# Shaping an antibody against a trigger factor C-terminal domain

Target sequence: MALDQEALKKELIEAFHLEDVPEDKQEMLLAKIGESLMKRIFLETMEKMGDDGVKEYEALLEKEPTQETIEVFLESKIPGYNIFIRGVVTKFKEEMVEGAK

Starting antibody Fv (VH and VL): VH: QITLKESGPTLVKPTQTLTLTCTVSGFSRIAFLVHWIRQPPGKALEWLGVIINRLFKGYNAAFMSRLTITKDNSKNQVVLTMNNMDPVDTATYYCAREDTDRFAFQYWGQGTLVTVSS VL: DIQMTQSPSSLSASVGDRVTITCKASQDILNELAWYQQKPGKAPKLLIYDAKNLQTGVPDRFSGSGYGTDFTFTISSLQPEDIATYFCQQLSLSSSTFGQGTKLEIK

A model of the two together, with the target as the first chain:
Amino acid sequence: MALDQEALKKELIEAFHLEDVPEDKQEMLLAKIGESLMKRIFLETMEKMGDDGVKEYEALLEKEPTQETIEVFLESKIPGYNIFIRGVVTKFKEEMVEGAK
Amino acid sequence: QITLKESGPTLVKPTQTLTLTCTVSGFSRIAFLVHWIRQPPGKALEWLGVIINRLFKGYNAAFMSRLTITKDNSKNQVVLTMNNMDPVDTATYYCAREDTDRFAFQYWGQGTLVTVSS
Amino acid sequence: DIQMTQSPSSLSASVGDRVTITCKASQDILNELAWYQQKPGKAPKLLIYDAKNLQTGVPDRFSGSGYGTDFTFTISSLQPEDIATYFCQQLSLSSSTFGQGTKLEIK
């Protein structure tokens, strides 16, 4: 959802203290942070689904599914997927902020 | 215990295609990445590419025109294919594993030296 | 394309010396940097991950610091067994770059 993406962007700006960074550098840093977060979400999701879940996911992706179909599948494998994602985001922020110190 | 082992030919002629296999063994996490790295004698490490699954791969731009990495989950194997080998491609080739709790290569194979010469 | 510039390329030090090696990234990589030790004929060994975290089983004379673009690796008191080449590494989801290495010798 567009609001959720804007809320996440604002959250990351606050967590990484980017409020005073020039806009062009802020966008580069947010892109890097977003890439790192996506990597963690992807890997944690695959680990949570287990070997059989990953095989089913790969088979699903071969069919070029809609985003809605992917979301239904992920929820079926990880009940409460949105809560799971929030947990990954929270841990990611804590680790990256600690690394900046 | 997790281990990786590279296998394949140790001598390749110029223009030939190199095929190396990385066998991953031991009880392990499901979500891991396998990387290929090479090291010419006496020189720096050069990252070649990564595979997670058949849909998620990455290649070093300098090699991507002649490099393919594939994964065979039924045999726990990751295969490197590099076309049009040249004597400058002589190097020790490593596979390495990245897990979700380390953004680094915690596990390495012992490496295999591939010599490219006539 | 992220470049990793490692310095110095070689250095000699005495047992007990403090040794410092630096890596500079061409763009911000957060804390996504690792340090490796490699002895002749062997695969690299992970020492430090996420810029500052000591890998299990690595002696605490090894340390790392930095965030963003400038990173430092330190051996607080050099030991004879620390003769090796040291590499930094940037690692992202689909790409990685190693520094050119620092060859460490004992005087």
């Amino acid at each position: 959802m567009a609001l959720d993406q804007e809320a996440l962007k604002k959250e990351l700006i606050e967590a990484f203290h980017l409020e005073d960074v020039p806009e062009d550098k802020q966008e580069m840093l947010l892109a890097k942070i977003g890439e790192s977060l996506m990597k963690r979400i992807f890997l944690e999701t695959m680990e949570k689904m287990g070997d059989d879940g990953v095989k089913e996911y790969e088979a699903l992706l071969e069919k070029e599914p809609t985003q809605e179909t992917i979301e239904v599948f992920l929820e079926s494998k990880i009940p409460g997927y949105n809560i799971f994602i929030r947990g990954v985001v929270t841990k990611f922020k804590e680790e990256m902020v600690e690394g900046a110190k | 215990q997790i281990t990786l082992k590279e296998s394949g030919p140790t001598l390749v002629k110029p223009t030939q295609t190199l095929t190396l296999t990385c066998t991953v063994s031991g009880f392990s996490r499901i979500a891991f990445l396998v990387h290929w790295i090479r090291q010419p004698p006496g020189k720096a490490l050069e990252w070649l590419g990564v595979i997670i699954n058949r849909l998620f791969k990455g290649y070093n731009a300098a090699f991507m025109s002649r490099l393919t990495i594939t994964k065979d989950n039924s045999k726990n194997q990751v295969v490197l294919t590099m076309n049009n080998m040249d004597p400058v491609d002589t190097a020790t080739y490593y596979c390495a594993r990245e897990d979700t709790d380390r953004f680094a290569f915690q596990y390495w194979g012992q490496g295999t030296l591939v010599t490219v010469s006539s | 394309d992220i470049q990793m510039t490692q310095s110095p390329s070689s250095l000699s030090a005495s047992v007990g010396d403090r040794v410092t090696i630096t890596c500079k990234a061409s763009q911000d990589i957060l804390n996504e940097l690792a340090w490796y030790q490699q002895k002749p004929g062997k695969a690299p060994k992970l020492l430090i991950y996420d810029a500052k975290n000591l890998q299990t089983g690595v002696p605490d004379r090894f340390s790392g610091s930095g965030y963003g673009t400038d990173f430092t690796f330190t051996i607080s008191s050099l030991q004879p067994e620390d003769i090796a080449t040291y590499f930094c590494q940037q690692l992202s989801l689909s790409s990685s770059t190693f520094g050119q290495g620092t060859k460490l010798e004992i005087k």

The target is a trigger factor C-terminal domain-containing protein from Candidatus Moranbacteria. All structures and binding outcomes described here are computed, not measured. Antibody residues carry H: or L: for the heavy or light chain, and target residues have no prefix. Numbering runs sequentially along each chain.

The site is mostly helical. The heavy chain covers a hydrophobic patch of Phe42, Leu43 and Met46, bordered by acidic residues such as Glu47 and Glu58. The light chain meets Lys32, Ile33 and Ser36 and reaches Met96 near the target's C-terminus. Both chains touch Lys39. Each candidate is made from the best design so far, called the baseline, and compared with it.

## 1. H:Arg29 and H:Ile52

Changing H:arginine 29 to serine and H:isoleucine 52 to leucine gives a poorer predicted binder. In the baseline, H:Arg29 of CDR-H1 lies against Glu47, and H:Ile52 of CDR-H2 rests on Phe42 and Met46. Serine gives up reach and positive charge, while leucine moves a branch point within the hydrophobic patch. Either could matter, but the candidate has no reliable pose to inspect. The starting design stays.

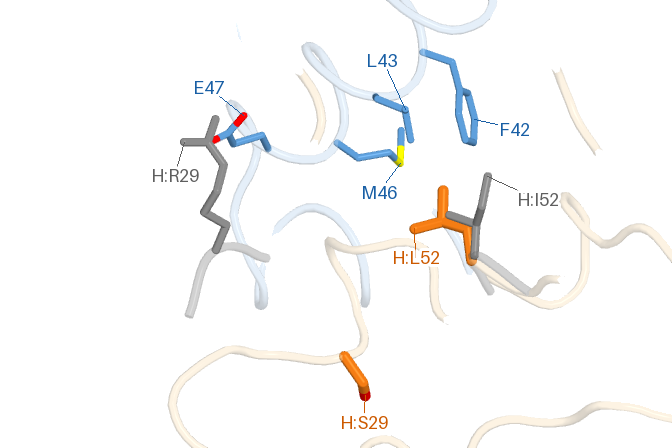
H:arginine 29 to serine and H:isoleucine 52 to leucine, with old side chains gray, new ones orange, and target Phe42, Leu43, Met46 and Glu47 blue. The close-ups each come from a single predicted structure, whose polar contacts are dashed; the discussion ignores those that don't recur across predictions.

## 2. H:Arg29 and L:Glu32

With H:arginine 29 to serine and L:glutamate 32 to valine, the antibody is expected to be a much weaker binder. L:Glu32 in CDR-L1 forms a salt bridge with Lys32 and a hydrogen bond with Ser36, and a valine side chain can do neither. That is a plausible cost, though the pose is uncertain and the serine may share responsibility. Neither substitution is kept.

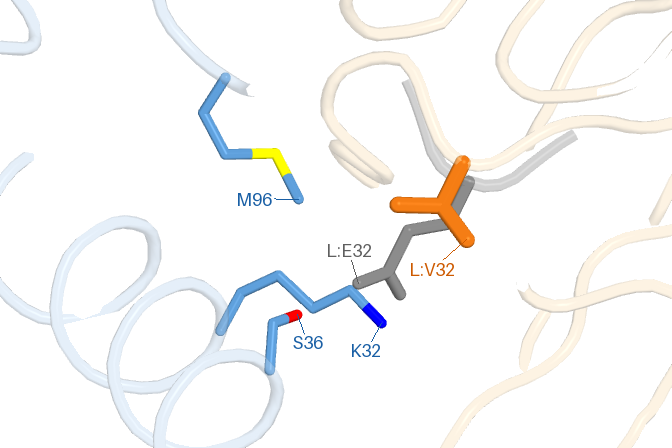
L:glutamate 32 to valine, overlaid on the baseline pose near target Lys32, Ser36 and Met96.

## 3. H:Thr100 and L:Leu30

This candidate combines H:threonine 100 to isoleucine with L:leucine 30 to tyrosine and is a far poorer predicted binder. H:Thr100 in CDR-H3 touches Leu43, while L:Leu30 in CDR-L1 nestles among Lys32, Ile33 and Met96. Both replacements add bulk, so crowding is possible, but no dependable structure shows where. The baseline holds.

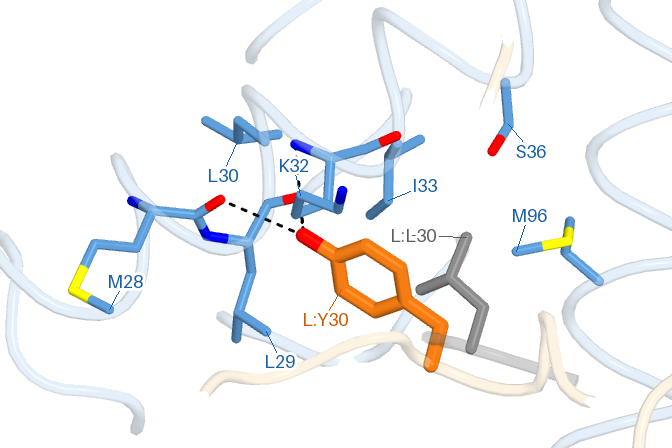
L:leucine 30 to tyrosine among target Leu29, Lys32, Ile33, Ser36 and Met96.

## 4. H:Ile30 and L:Ser92

A much weaker binder is expected from H:isoleucine 30 to tyrosine together with L:serine 92 to threonine. H:Ile30 in CDR-H1 sits against Gly50 and Asp51 and makes a backbone hydrogen bond to Glu47. L:Ser92 in CDR-L3 makes a backbone hydrogen bond to Lys39. Such bonds need a close approach that larger side chains might prevent, although the new contacts cannot be assigned. Both substitutions are dropped.

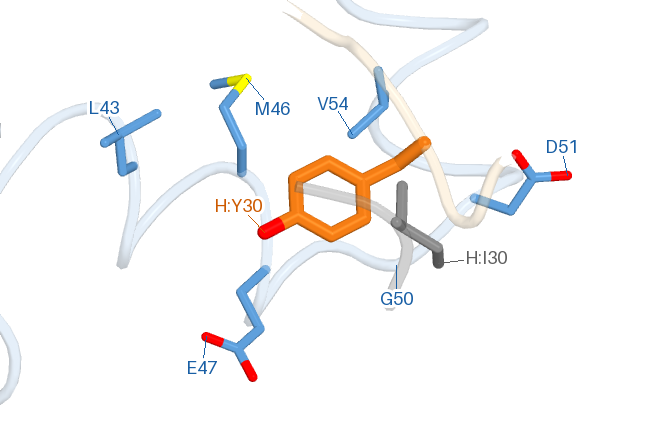
H:isoleucine 30 to tyrosine beside target Met46, Glu47, Gly50 and Asp51.

## 5. H:Ile30 and H:Ile52

Pairing H:isoleucine 30 to leucine with H:isoleucine 52 to phenylalanine yields a poorer predicted binder. Both positions stay hydrophobic, which suggests a problem of shape, either beside Gly50 or over Phe42 and Met46. The candidate cannot be placed confidently, and this comparison does not separate the two substitutions. The baseline is unchanged.

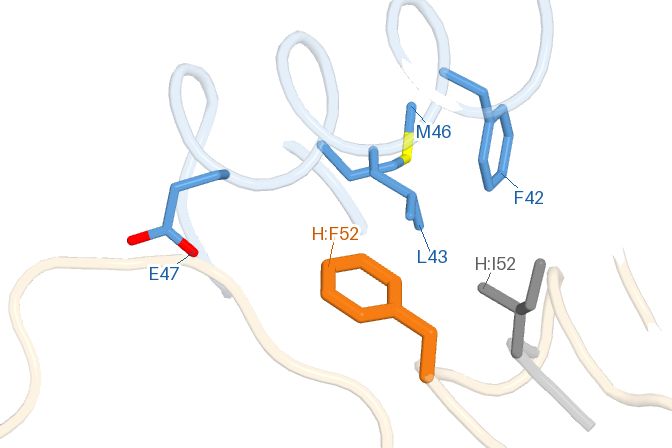
H:isoleucine 52 to phenylalanine with target Phe42, Leu43, Met46 and Glu47.

## 6. H:Ala31 and H:Phe103

The candidate carrying H:alanine 31 to histidine and H:phenylalanine 103 to glutamine is expected to be a weaker binder. Small H:Ala31 in CDR-H1 fits against Leu43, Met46 and Glu47, and H:Phe103 in CDR-H3 lies along Lys39 and Arg40. Histidine may crowd the first spot, and glutamine may cover the long lysine and arginine stems less well than a ring. Without a trustworthy pose, both ideas remain guesses. The pair is set aside.

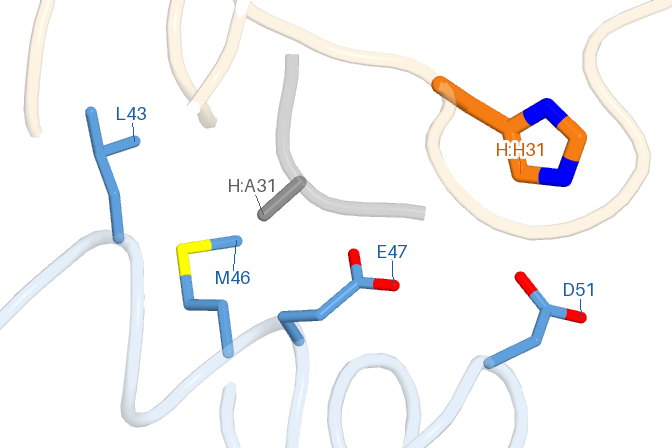
H:alanine 31 to histidine, overlaid on the baseline pose near target Leu43, Met46, Glu47 and Asp51.

## 7. H:Thr100 and L:Leu93

Changing H:threonine 100 to valine and L:leucine 93 to phenylalanine gives a better predicted binder. Valine keeps threonine's branched shape but swaps its hydroxyl for a methyl, retaining Leu43 and adding contact with Glu44. In CDR-L3, where leucine touches only Lys39, phenylalanine spans Glu35, Lys39 and Phe42 on successive helical turns. Broader packing probably explains the gain, though neither substitution can be credited alone. Both enter the baseline.

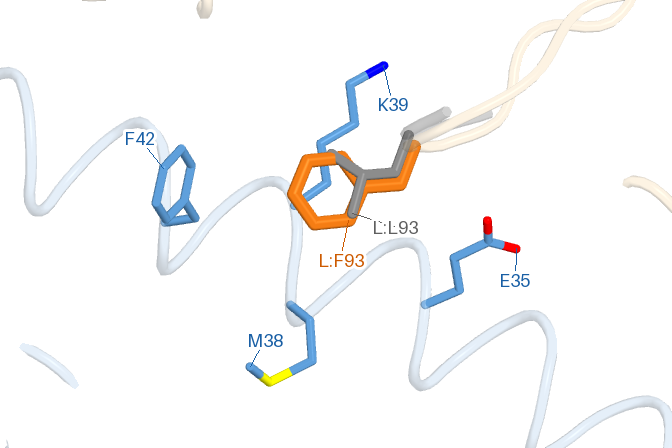
L:leucine 93 to phenylalanine beside target Glu35, Met38, Lys39 and Phe42.

## 8. H:Glu98

The substitution of H:glutamate 98 to lysine produces a far poorer predicted binder. This CDR-H3 glutamate forms a salt bridge with Lys39. Reversing its charge would replace attraction with repulsion in the middle of the site, which may be why no convincing pose emerges. Glutamate stays.

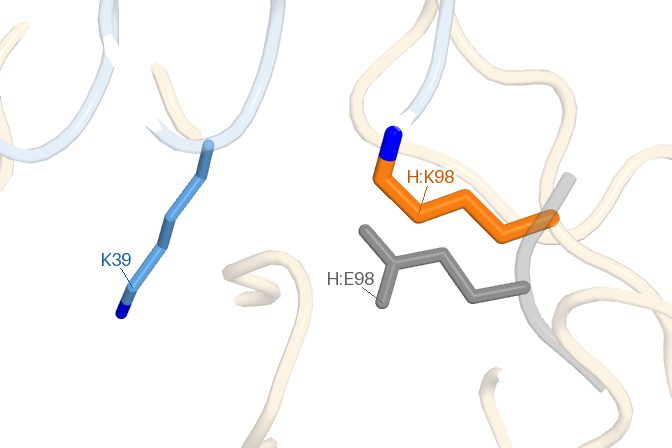
H:glutamate 98 to lysine with target Lys39.

## 9. L:Glu32

With L:glutamate 32 to glutamine, the antibody is expected to be a weaker binder. Glutamine is similar in size but neutral, so it keeps the hydrogen bond to Ser36 and loses the salt bridge to Lys32. Elsewhere, H:Arg29 gains a salt bridge to Glu44, while L:Tyr67 leaves Gly99 and L:Phe93 leaves Phe42. The negative charge appears to provide something that hydrogen bonding alone does not, and glutamate is retained.

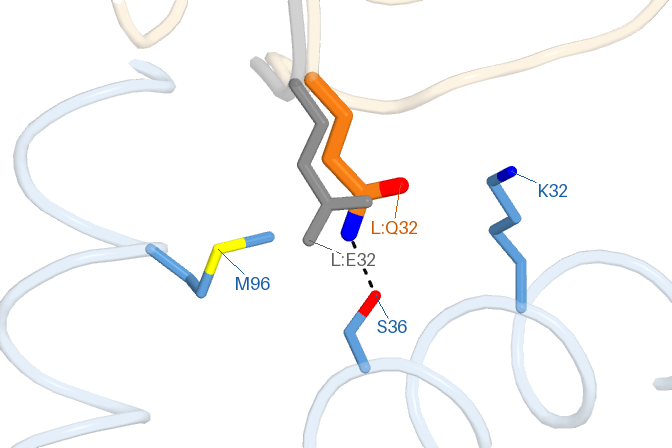
L:glutamate 32 to glutamine near target Lys32, Ser36 and Met96.

## 10. H:Ala31

Changing H:alanine 31 to glycine makes a poorer predicted binder. In this baseline, alanine touches Leu43 and Met46 and has a backbone hydrogen bond to Glu47. Glycine holds no lasting contact, and H:Val100 also loses Glu44. The methyl group likely both fills space and limits the loop's flexibility. Alanine remains.

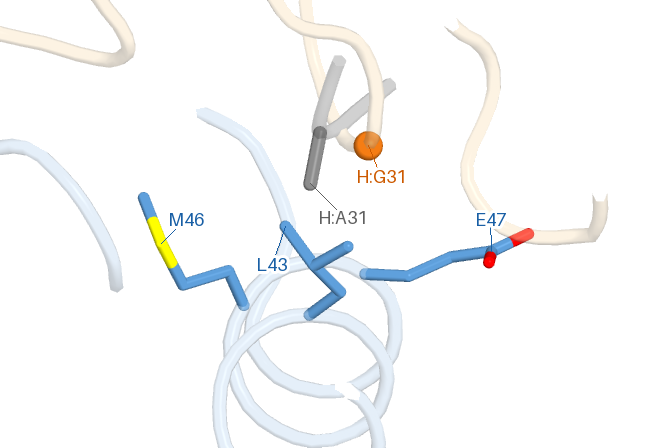
H:alanine 31 to glycine beside target Leu43, Met46 and Glu47.

## 11. L:Glu32 and L:Ser92

Together, L:glutamate 32 to methionine and L:serine 92 to arginine are expected to make a much weaker binder. Methionine cannot form glutamate's salt bridge to Lys32. L:Ser92 only grazes Lys32, Glu35 and Lys39, and arginine would bring a long, positive side chain near those lysines. Poorer charge matching is a reasonable inference, but the pose is unresolved. Neither change carries forward.

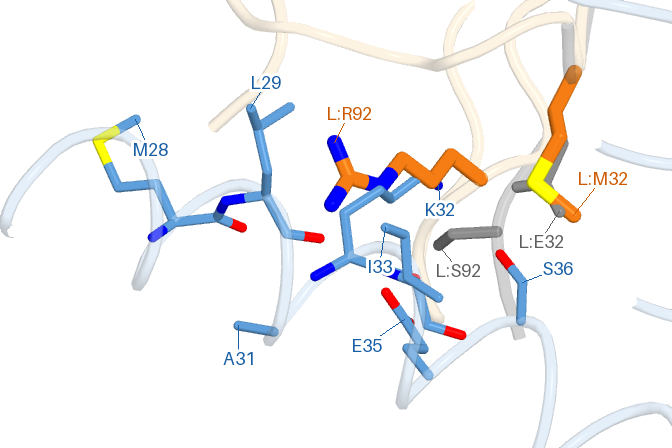
L:glutamate 32 to methionine and L:serine 92 to arginine, overlaid on the baseline pose near target Lys32, Ile33, Glu35 and Ser36.

## 12. H:Ile30

On its own, H:isoleucine 30 to tyrosine gives a far poorer predicted binder. Isoleucine rests against Glu47 in the baseline, whereas the tyrosine candidate has no reliable placement. As candidate 4 also suggests, a large ring may not fit where CDR-H1 approaches the helix. Isoleucine is kept.

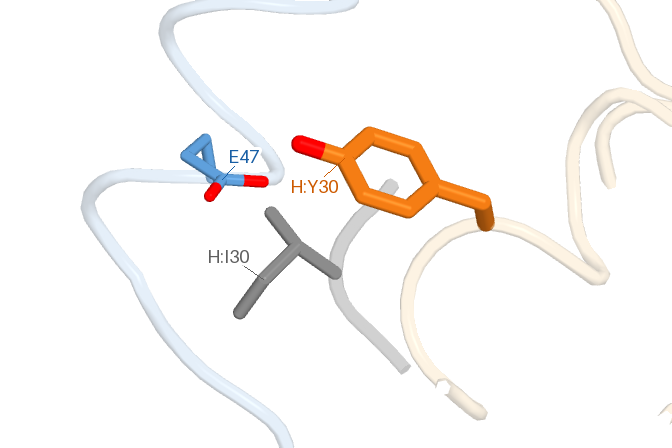
H:isoleucine 30 to tyrosine, overlaid on the baseline pose beside target Glu47.

## 13. L:Leu30

The single substitution L:leucine 30 to tyrosine is expected to make a much weaker binder. Tyrosine still touches Ile33 and Met96 but trades Lys32 for Leu29, and H:Phe103 loses Arg40. The ring may shift how the antibody sits, with effects reaching the other chain. It could also account for much of the loss in candidate 3. Leucine stays.

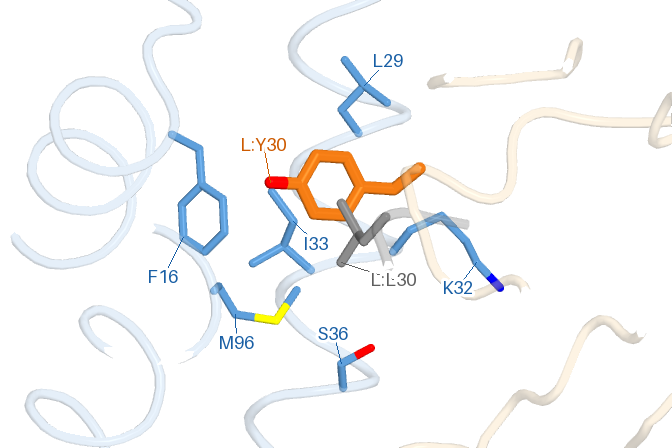
L:leucine 30 to tyrosine among target Phe16, Leu29, Lys32, Ile33 and Met96.

## 14. H:Leu55

Changing H:leucine 55 to tyrosine leaves predicted binding about the same. This CDR-H2 leucine touches Leu61, and tyrosine keeps that contact while extending to Glu62. There seems to be room for a ring here, but an added contact need not bring a benefit. The baseline keeps leucine.

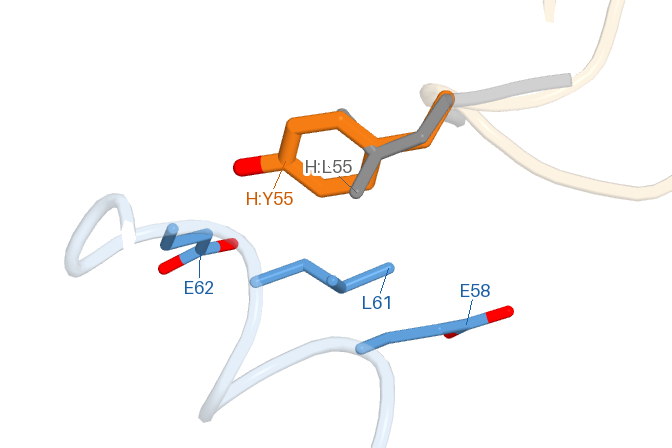
H:leucine 55 to tyrosine near target Glu58, Leu61 and Glu62.

## 15. H:Asn53

The candidate with H:asparagine 53 to aspartate is a better predicted binder. Asparagine in CDR-H2 lies against Glu58, and aspartate puts a negative charge close to that same acid, so the local contact does not explain the result. Elsewhere, H:Leu55 gains packing against Tyr57, and L:Glu32 gains a salt bridge to Arg40. A small adjustment across the interface may outweigh the repulsion. H:Asp53 joins the baseline.

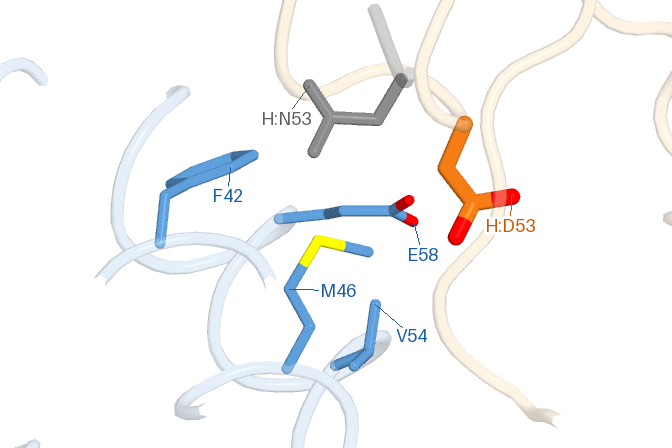
H:asparagine 53 to aspartate with target Phe42, Met46, Val54 and Glu58.

## 16. H:Ala31

Applied to the new baseline, H:alanine 31 to glycine is expected to give a weaker binder. Alanine's packing against Leu43 and Glu47 disappears, along with its backbone hydrogen bond. The backbone hydrogen bonds from H:Ile30 to Glu47 and H:Arg54 to Glu58 also go, although H:Asp53 gains packing against Glu58. As in candidate 10, alanine seems to steady its surroundings, and it is retained.

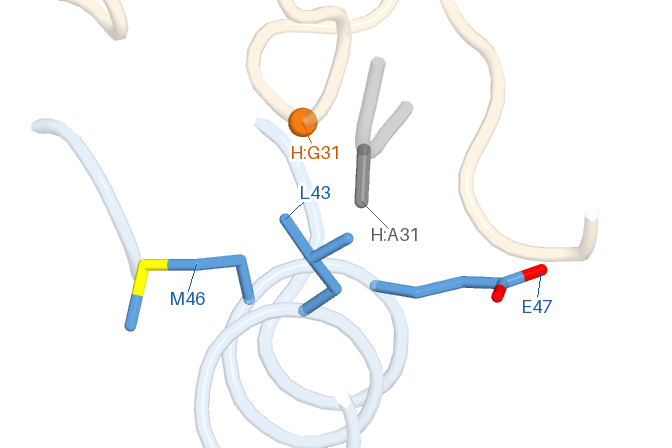
H:alanine 31 to glycine with target Leu43, Met46 and Glu47.

## 17. H:Leu33

Changing H:leucine 33 to isoleucine results in a far poorer predicted binder. H:Leu33 in CDR-H1 meets Leu43. Isoleucine is the same size but branches nearer the backbone, which might disturb that fit or the loop itself. With no dependable pose, the contacts cannot explain so large a loss. Leucine remains.

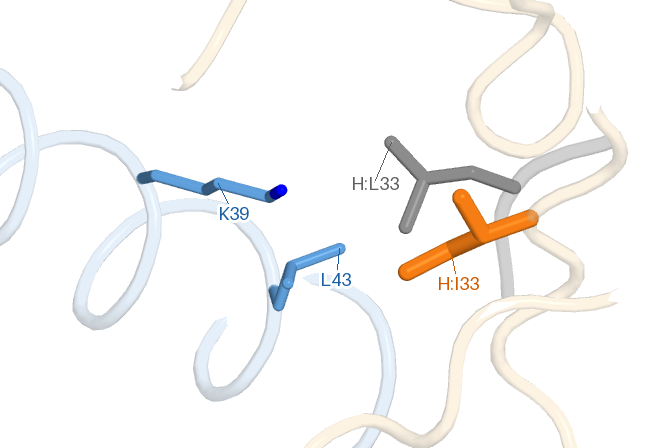
H:leucine 33 to isoleucine near target Lys39 and Leu43.

## 18. H:Ile52

With H:isoleucine 52 to phenylalanine alone, the antibody is expected to be a stronger binder. The ring keeps Phe42 and Met46 and reaches Val54 in place of Leu43. Meanwhile, L:Ser92 gains a hydrogen bond to Glu35, and H:Leu55 loses Met46. Phenylalanine plausibly fills this hydrophobic surface more fully. The loss in candidate 5 may therefore reflect its accompanying H:Leu30 or its different baseline. H:Phe52 is adopted.

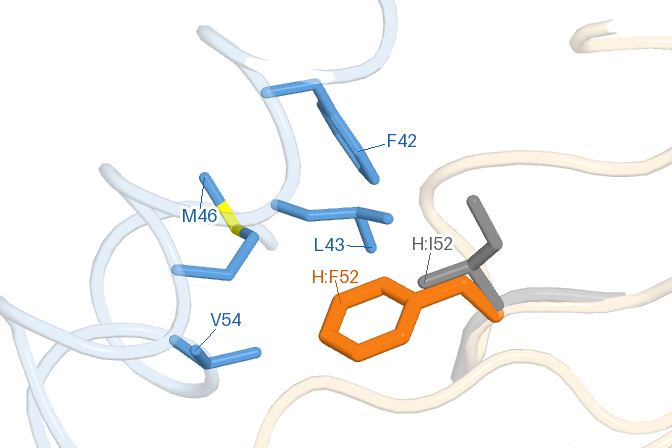
H:isoleucine 52 to phenylalanine among target Phe42, Leu43, Met46 and Val54.

## The resulting design

Best design overall: VH: QITLKESGPTLVKPTQTLTLTCTVSGFSRIAFLVHWIRQPPGKALEWLGVIFDRLFKGYNAAFMSRLTITKDNSKNQVVLTMNNMDPVDTATYYCAREDVDRFAFQYWGQGTLVTVSS VL: DIQMTQSPSSLSASVGDRVTITCKASQDILNELAWYQQKPGKAPKLLIYDAKNLQTGVPDRFSGSGYGTDFTFTISSLQPEDIATYFCQQLSFSSSTFGQGTKLEIK

This antibody is a far better predicted binder than the starting design, and its interface is modelled with confidence. It carries H:isoleucine 52 to phenylalanine, H:asparagine 53 to aspartate, H:threonine 100 to valine and L:leucine 93 to phenylalanine.

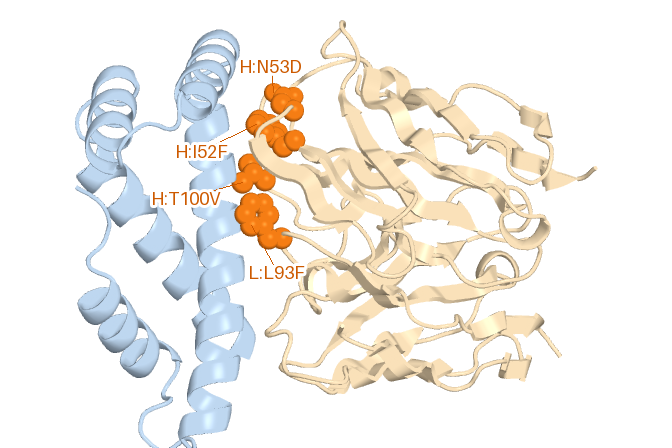
The whole final complex, with the target pale blue, the antibody pale orange and side chains that differ from the start as orange spheres.

## What this target wants from a binder

The predictions favor well-fitted hydrophobic side chains over Phe42, Leu43 and Met46: small H:Ala31, H:Leu33 with its particular branching, and aromatic H:Phe52. H:Val100 and L:Phe93, favored as a pair, extend the packing along the helix. H:Phe103 covers Lys39 and Arg40, though its contribution is never isolated.

Opposite the target's basic residues, the predictions favor acids, with H:Glu98 facing Lys39 and L:Glu32 facing Lys32 and Arg40. H:Asp53 is also preferred, but probably for indirect reasons that may not transfer to another antibody.

They argue against reversing the charge of H:Glu98, neutralizing L:Glu32, trimming H:Ala31 to glycine or exchanging H:Leu33 for isoleucine. Aromatic bulk depends on location: tyrosine is strongly disfavored in place of H:Ile30 or L:Leu30, where the original aliphatic side chains are preferred, and merely tolerated in place of H:Leu55.